The target is a PIN domain-containing protein from Halobacteria, and the chain used here may be only one domain of it. PIN domains are best known as metal-dependent nucleases that cut RNA.

The site combines several kinds of surface. Strand residues M1, V2, A38, Y39, V41, L76 and Q78 give it a largely hydrophobic floor, with Y39 near the middle. Beside them lies the end of a helix, G35 to R37, with the acidic loop residue D74 close by. On another side are the loop residues W84, D85 and E86, then R125 and G126 on a helix, followed by the acidic pair D127 and D128.

No laboratory data lie behind this page: the structures, and every statement about better or worse binding, are computed predictions.

Target sequence: MVVYLDKESLLARLTTNHRSEQKQAVVDRFFELTGQRAYYVTDAYVVAEVVSAFRSQRGAHEALDLYADIKASDMLVQHGSDPWDEGELSTSPRGVMDAAAEFLAQYPKHDVSLQEAILVLQAKRGDDCLFSFDGPLRSLGRACGVSVYPVTEDVYLGS

The binder is a nanobody, numbered sequentially along the chain shown.

Starting binder sequence: QVQLVESGGGLVQAGGSLTLSCVASGRTSSIFKVGWFRQAPGKEREFVAAIFTKIDYTNYADSVKGRFTISRDDAKNTVYLQMNSLKPEETAVYYCAAARRPSNNTKTRWYDYWGQGTQVTVSS

Structure prediction before any mutation:
């Protein structure tokens, strides 16, 4: 299986003290159960946001260590263009952003960023999965036919 | 740059079996998935099966599940398609294809490299 990770999920995989103990346990369980049968994918924009947030919270040295950990991992990182969707995304970063903006226009009631739309659009076009705890992002994924993990928000998010 | 060469095609009677091979050469470390497609005369190229190169995951078209098996030998950079209980309507040119990005999508546009194909003829 191919599983796309958002900001929170990527950070939870790489650190043990980022989120609640309940969310961390869900992440650890998912990666344990799928580890031999899945590729884990994220986007360069997600990596940039996670590292920048870590720099603000922990300082430059720890942020660079986090980036090195991402590079040393089996995580697959997209580079702002999506060669897998040549008809719409061609080979330019602008093409990726334009396709994501058109995608968001089809889902005007979903409160997600352009970066989040890029992530979901990539998962949709690959017929792949999304792992996220973010309610709006999970809702967009389900609305456009992406399989979303964990399966239920109520067990993990307490709402 | 990756090159794919299919082999093992031929003539077989209905109900028979055949094993196709796809040997990859070049920058094969960049390949995440190998798939088999087939094209009968006057028809579109259709998905048959795929195997991921670095994880234990396979995918099959519904029409071949239980009869076809895809496997790999990483030491030889070779992917195999074992075809059992072959039917006359499975007469086609079979193509090996490779993708530089993992995806569960079965459409041809998701595959970057293609072999030249091997003819399979199933006689009644």
């Amino acid at each position: 299986m191919v599983v796309y990770l958002d900001k929170e999920s990527l950070l939870a995989r790489l650190t043990t003290n980022h989120r609640s103990e309940q969310k961390q346990a869900v992440v650890d369980r998912f990666f344990e159960l799928t580890g031999q049968r899945a590729y884990y994918v994220t986007d360069a924009y997600v990596v940039a946001e996670v590292v920048s947030a870590f720099r603000s919270q922990r300082g430059a040295h720890e942020a660079l260590d986090l980036y090195a950990d991402i590079k040393a991992s089996d995580m697959l990182v997209q580079h702002g263009s999506d060669p897998w969707d040549e008809g719409e995304l061609s080979t330019s970063p602008r093409g990726v952003m334009d396709a994501a903006a058109e995608f968001l226009a089809q889902y005007p009631k979903h409160d997600v960023s352009l970066q989040e739309a890029i992530l979901v659009l990539q998962a949709k076009r690959g017929d792949d999965c999304l792992f996220s705890f973010d309610g709006p992002l999970r809702s967009l994924g389900r609305a456009c036919g992406v399989s979303v993990y964990p399966v239920t928000e109520d067990v993990y998010l307490g709402s | 740059q990756v090159q794919l060469v299919e082999s093992g095609g031929g003539l077989v009677q209905a109900g028979g079996s055949l094993t196709l091979s796809c040997v990859a050469s070049g920058r094969t470390s960049s390949i995440f998935k190998v798939g088999w497609f087939r094209q009968a005369p006057g028809k579109e190229r259709e998905f048959v099966a795929a195997i991921f190169t670095k994880i234990d995951y396979t995918n099959y078209a519904d029409s071949v599940k239980g009869r076809f098996t895809i496997s790999r030998d990483d030491a030889k950079n070779t992917v195999y398609l074992q075809m059992n209980s072959l039917k006359p309507e499975e007469t086609a040119v079979y193509y090996c294809a490779a993708a530089r990005r993992p995806s569960n999508n079965t459409k041809t546009r998701w595959y970057d490299y293609w072999g030249q194909g091997t003819q399979v003829t199933v006689s009644s």

In the starting model, F32 in CDR1 and F52 and I55 in CDR2 covered the hydrophobic floor, while D56 paired with Q36 backbone to backbone. CDR3 supplied the rest: P102 sat on Y39 and L76, N104 and N105 bonded along the G126 stretch, and R101 and W110 lay against W84. Each variant below was compared with the parent, meaning the best design up to that point.

The first variant combined R101Y and N104K, both in CDR3. In the parent, binder R101 lay against Q78 and W84 and formed a salt bridge with D82, while N104 used its backbone to bond with G126 and D128. The pair was predicted to be strongly damaging, and neither new residue could be placed reliably. Tyrosine cannot replace the charge facing D82, which may have contributed, but the two replacements were not separated. The parent stayed.

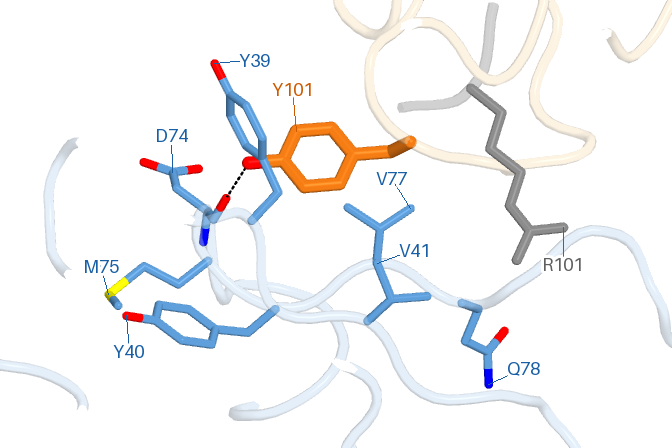
Close-up of R101Y, with the old side chain gray, the new one orange, and target residues Y39, Y40, V41, D74, M75, V77 and Q78 blue. Here and below, any dashes link polar atoms that lie close in one sampled model; the discussion ignores those that don't recur across predictions.

I55W changed a CDR2 residue whose side chain rested on R37, A38 and Y39 of the target. Predicted binding was greatly reduced, and the model gave no dependable position for W55. The likely reason is size: tryptophan is far bulkier than isoleucine. The parent was kept.

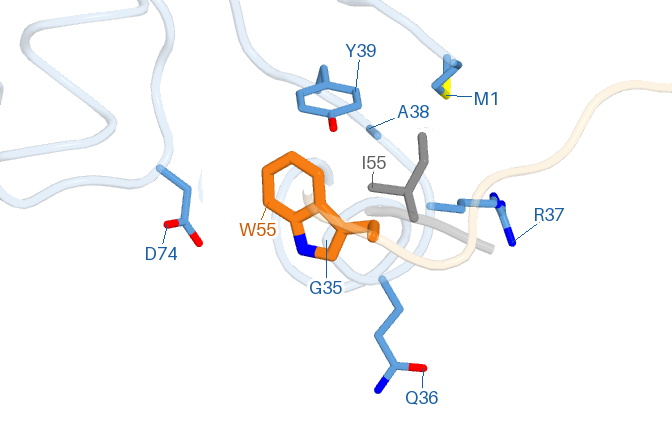
Close-up of I55W with target residues M1, G35, Q36, R37, A38, Y39 and D74.

The next variant paired S103H with D112E in CDR3. S103 was a small residue against G126, and D112 sat at the margin, only just reaching W84. Together the replacements were predicted to be severely damaging, with no trustworthy placement for either. Histidine is much larger than serine, which may have mattered beside G126, though the variant cannot say which change did the harm. Neither was carried forward.

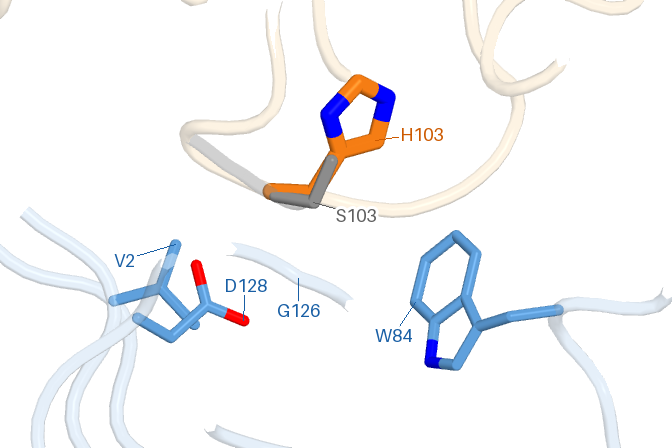
Close-up of S103H with target residues V2, W84, G126 and D128.

W110F exchanged one CDR3 aromatic for a smaller one. W110 had covered W84, R125 and G126. The replacement was predicted to be tolerated, with binding essentially unchanged. F110 still lay on W84 and R125 but no longer on G126, which suggests that an aromatic ring was enough here without tryptophan's full size. With no gain, the parent retained W110.

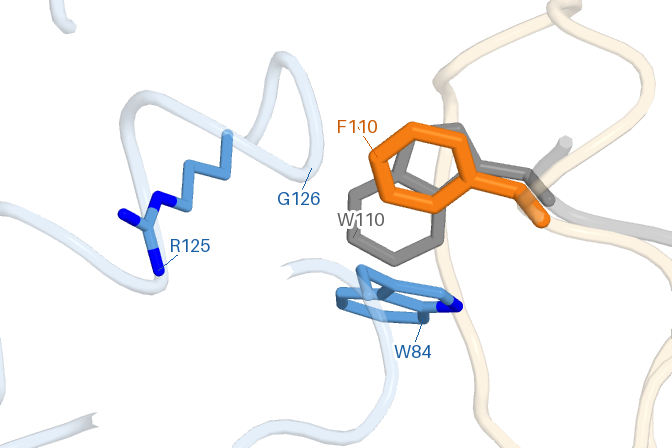
Close-up of W110F with target residues W84, R125 and G126.

I55F returned to the CDR2 position over R37, A38 and Y39. Predicted binding was clearly reduced. F55 kept those neighbors and added M1, and N104 gained a side-chain bond to the backbone of D127, yet F52 lost its packing on Y39 and K54 its backbone bond to the same residue. The bulkier ring probably disturbed its CDR2 neighbors. I55 remained in the parent.

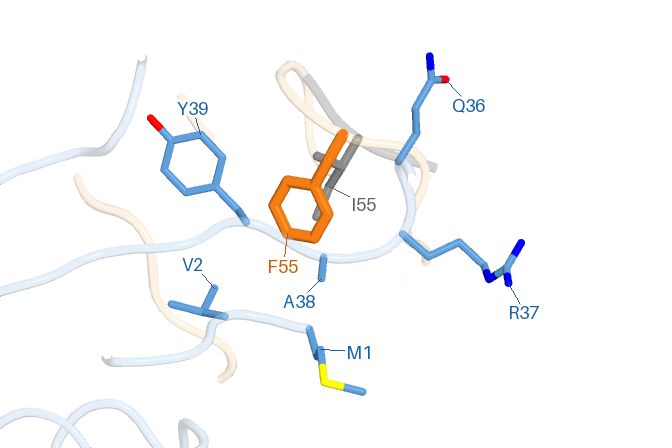
Close-up of I55F with target residues M1, V2, Q36, R37, A38 and Y39.

P102M altered the CDR3 proline that sat on Y39 and L76. This replacement was predicted to be highly damaging, and M102 had no reliable pose. Methionine is also hydrophobic, so greasiness alone was apparently not sufficient; the loss of proline's rigidity is a possible cause. The parent kept P102.

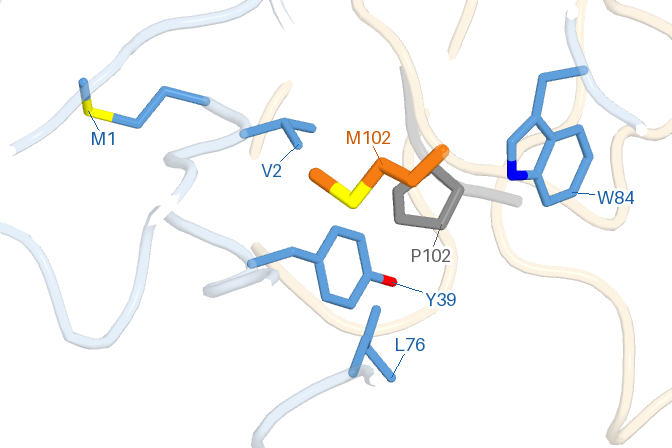
Close-up of P102M, the variant laid onto the earlier design's pose, with target residues M1, V2, Y39, L76 and W84.

N104D and R109K were then tried together in CDR3. N104 bonded to G126 and D128 through its backbone, and R109 only brushed W84 and D85. The outcome was a large predicted loss of binding, with both new residues poorly defined. Aspartate puts a negative charge near D127 and D128, so repulsion is plausible, but the pair does not isolate it. Both were dropped.

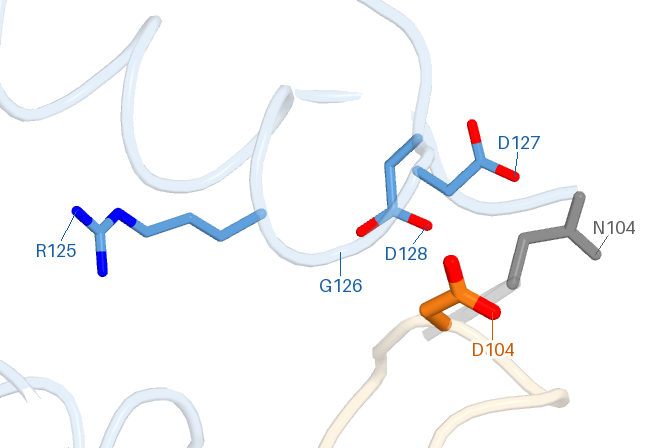
Close-up of N104D, the variant laid onto the earlier design's pose, with target residues R125, G126, D127 and D128.

S103T added a single methyl group to the serine resting on G126. It was predicted to be damaging, plainly though not drastically. T103 gained a side-chain bond to the backbone of G126, and N104 gained one to that of D127, so the contacts do not explain the loss. The extra bulk may have been unwelcome. S103 stayed.

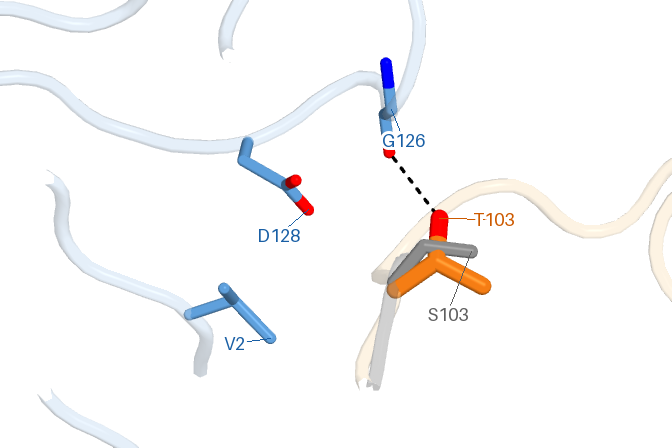
Close-up of S103T with target residues V2, G126 and D128.

P102T put a small polar residue where proline had covered Y39 and L76. Predicted binding was reduced, and T102 was not placed with confidence. Threonine is more polar and less rigid than proline, and either difference could have weakened this hydrophobic spot. P102 was retained.

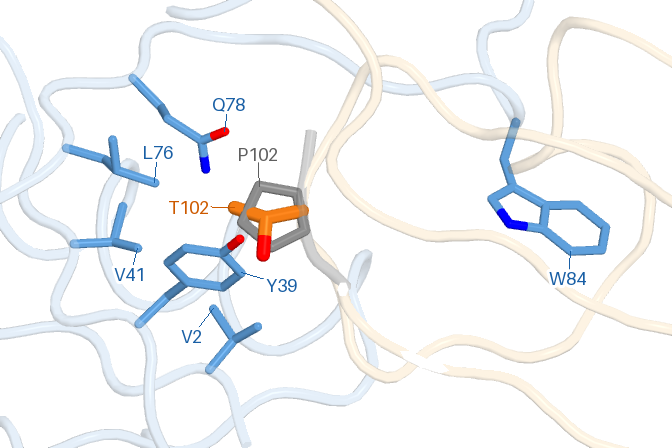
Close-up of P102T with target residues V2, Y39, V41, L76, Q78 and W84.

F32L changed the CDR1 residue that packed on Y39 and L76 and bonded to Y39 through its backbone. The replacement was predicted to be advantageous. L32 preserved all of those contacts, P102 also reached V41, and S103 traded its packing on G126 for a side-chain bond to that residue's backbone. Leucine is hydrophobic but smaller, which may have let the surroundings settle, although these shifts only partly account for the gain. F32L joined the parent.

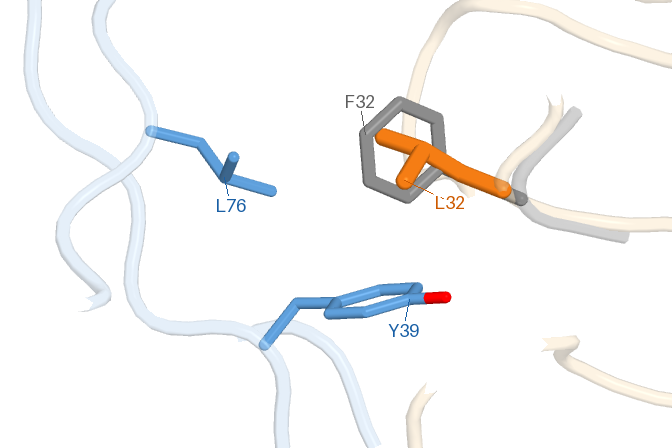
Close-up of F32L with target residues Y39 and L76.

In this new parent, the next variant made R109K and W110F together. R109 now lay on W84, and W110 on P83, R125 and G126. Predicted binding was improved. K109 moved to E86, F110 covered W84 and R125, R101 rested on W84 again, and T53 gained a backbone bond to Y39, while P102 let go of V41. Lysine's positive charge suits acidic E86. W110F alone had been neutral in the earlier parent, which hints at a role for K109 or for the combination, but R109K was never tested alone. Both replacements were carried forward.

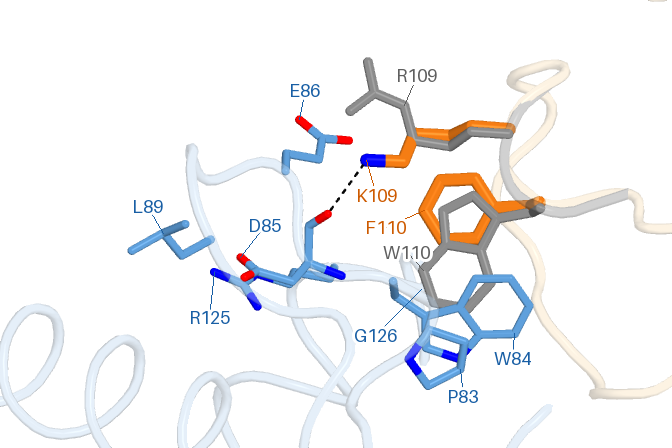
Close-up of W110F and R109K with target residues P83, W84, D85, E86, L89, R125 and G126.

I55R placed a long, charged side chain at the CDR2 position over R37, A38 and Y39. It was predicted to be advantageous. R55 kept those neighbors, added Q36, bonded through its side chain to the backbone of A38, and formed a salt bridge with D74; F52 also reached M1. The pairing of opposite charges is the likely source of the gain. I55R entered the parent.

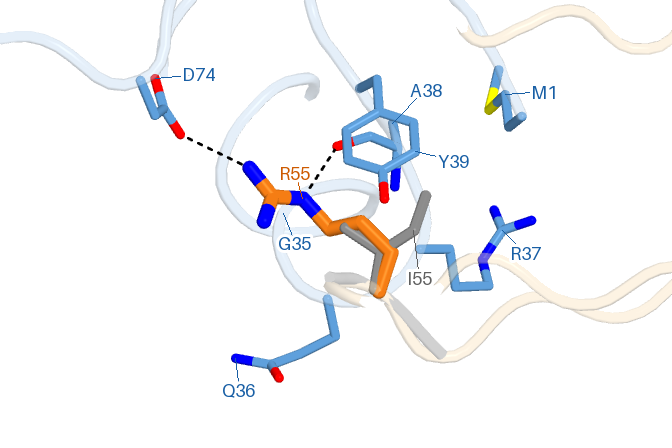
Close-up of I55R with target residues M1, G35, Q36, R37, A38, Y39 and D74.

S103Y set a large aromatic residue against G126 in place of serine. The predicted effect was heavily damaging, and Y103 had no well-defined position. Its size is the simplest explanation. The parent kept S103.

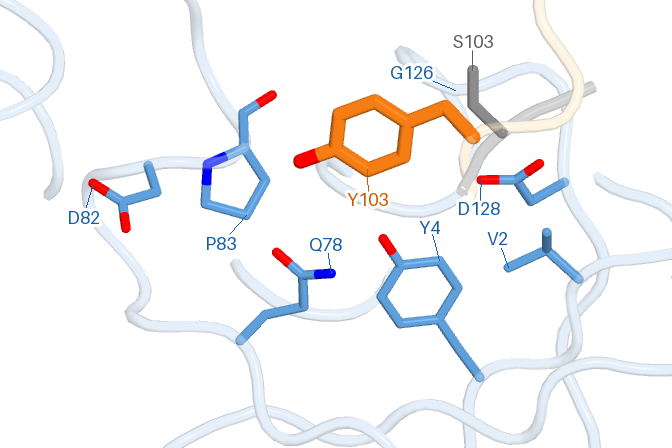
Close-up of S103Y with target residues V2, Y4, Q78, D82, P83, G126 and D128.

K109V tested the CDR3 lysine, which made only light contact with W84, D85 and E86. Predicted binding fell sharply, and V109 could not be positioned confidently. Valine has no charge to offer the acidic D85 and E86, which probably matters more than the lysine's slight contact would suggest. K109 was kept.

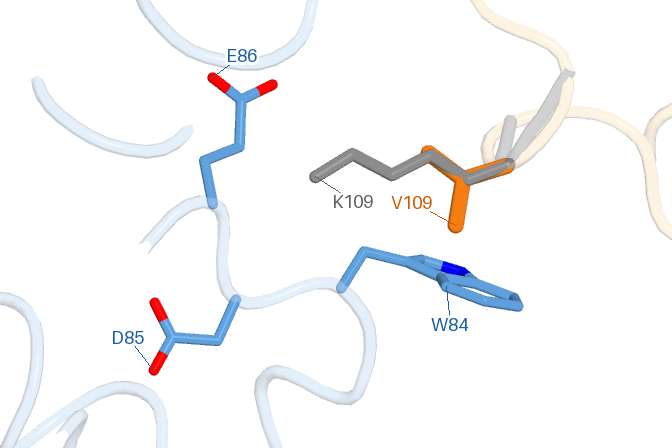
Close-up of K109V, the variant laid onto the earlier design's pose, with target residues W84, D85 and E86.

R55L removed the charge at position 55 while leaving a hydrophobic side chain. R55 had touched Q36, R37, A38 and Y39, bonded to the backbone of A38, and paired with D74. The replacement was predicted to be damaging, to a moderate degree. L55 still covered R37, A38 and Y39, but both polar links were gone, which fits the loss. R55 stayed.

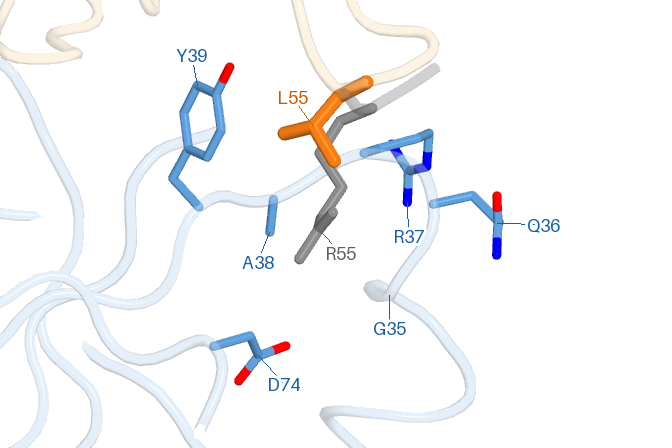
Close-up of R55L with target residues G35, Q36, R37, A38, Y39 and D74.

Y57H altered a CDR2 tyrosine that lay on M1 and R37. It was predicted to be very damaging. H57 held no lasting contact with the target, and N104, in distant CDR3, lost its packing on D127. Histidine is smaller and more polar, so it probably covers M1 less well. Y57 was retained.

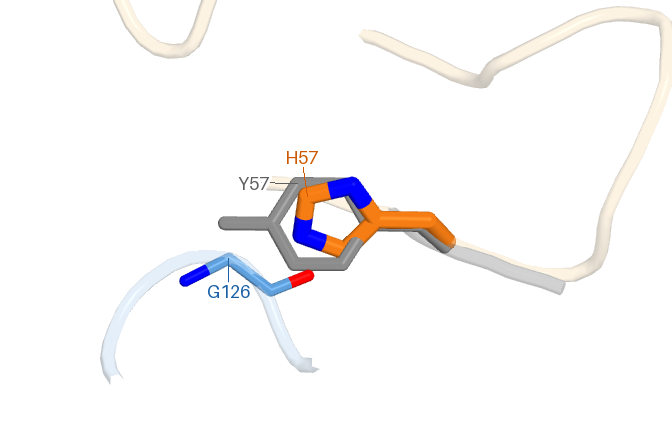
Close-up of Y57H, the old binder laid onto the new pose, with target residue G126.

R55K swapped one positive residue for another at the position paired with D74. Predicted binding was unchanged. K55 kept the salt bridge and the packing on Q36, R37, A38 and Y39, and its side chain bonded to the backbones of G35 and A38. A long, positive side chain appears to be what counts, rather than arginine specifically. The parent kept R55.

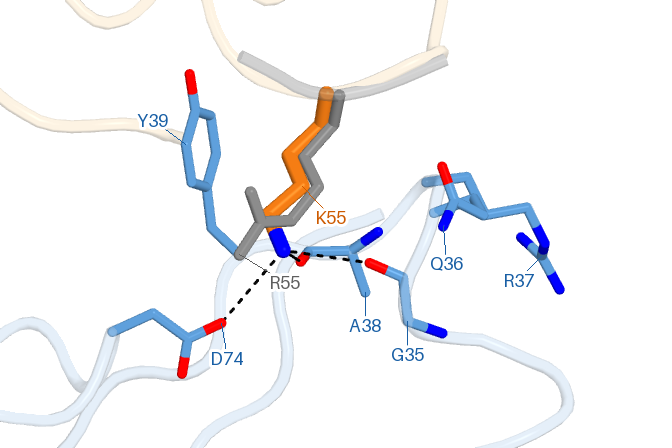
Close-up of R55K with target residues G35, Q36, R37, A38, Y39 and D74.

The best design overall therefore carried F32L, I55R, R109K and W110F, and its predicted binding was much improved over the starting binder.

Final binder sequence: QVQLVESGGGLVQAGGSLTLSCVASGRTSSILKVGWFRQAPGKEREFVAAIFTKRDYTNYADSVKGRFTISRDDAKNTVYLQMNSLKPEETAVYYCAAARRPSNNTKTKFYDYWGQGTQVTVSS

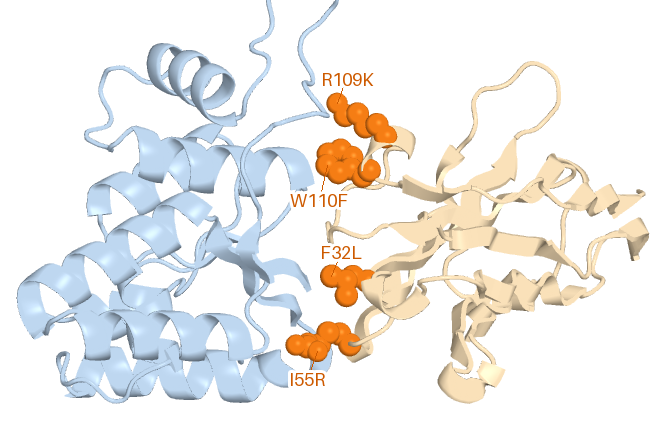
The whole final complex, with the target pale blue, the binder pale orange, and the side chains that differ from the start shown as orange spheres.

Taken together, the predictions favor a binder that meets each part of this site with a different chemistry. Over Y39 and L76, they favor a compact hydrophobic residue at position 32, where leucine did better than phenylalanine, and proline at 102, where neither methionine nor threonine was an adequate substitute. Position 55 should carry a long, positive side chain that can reach D74; arginine and lysine were equivalent, leucine was weaker than arginine, and the aromatics were worse than the original isoleucine. Y57 is best left as tyrosine over M1 and R37.

Beside G126, position 103 should stay small: even threonine cost something, and tyrosine cost far more. Near D85 and E86, a positive residue at 109 is favored over valine, though lysine's edge over arginine was seen only alongside W110F. At 110, phenylalanine can stand in for tryptophan against R125. N104 and R101 are prudent to leave alone, since changes there failed only in company and their separate effects remain unknown. The main things to avoid are bulk against G126, large aromatics at position 55, and the loss of positive charge facing the target's acidic loops.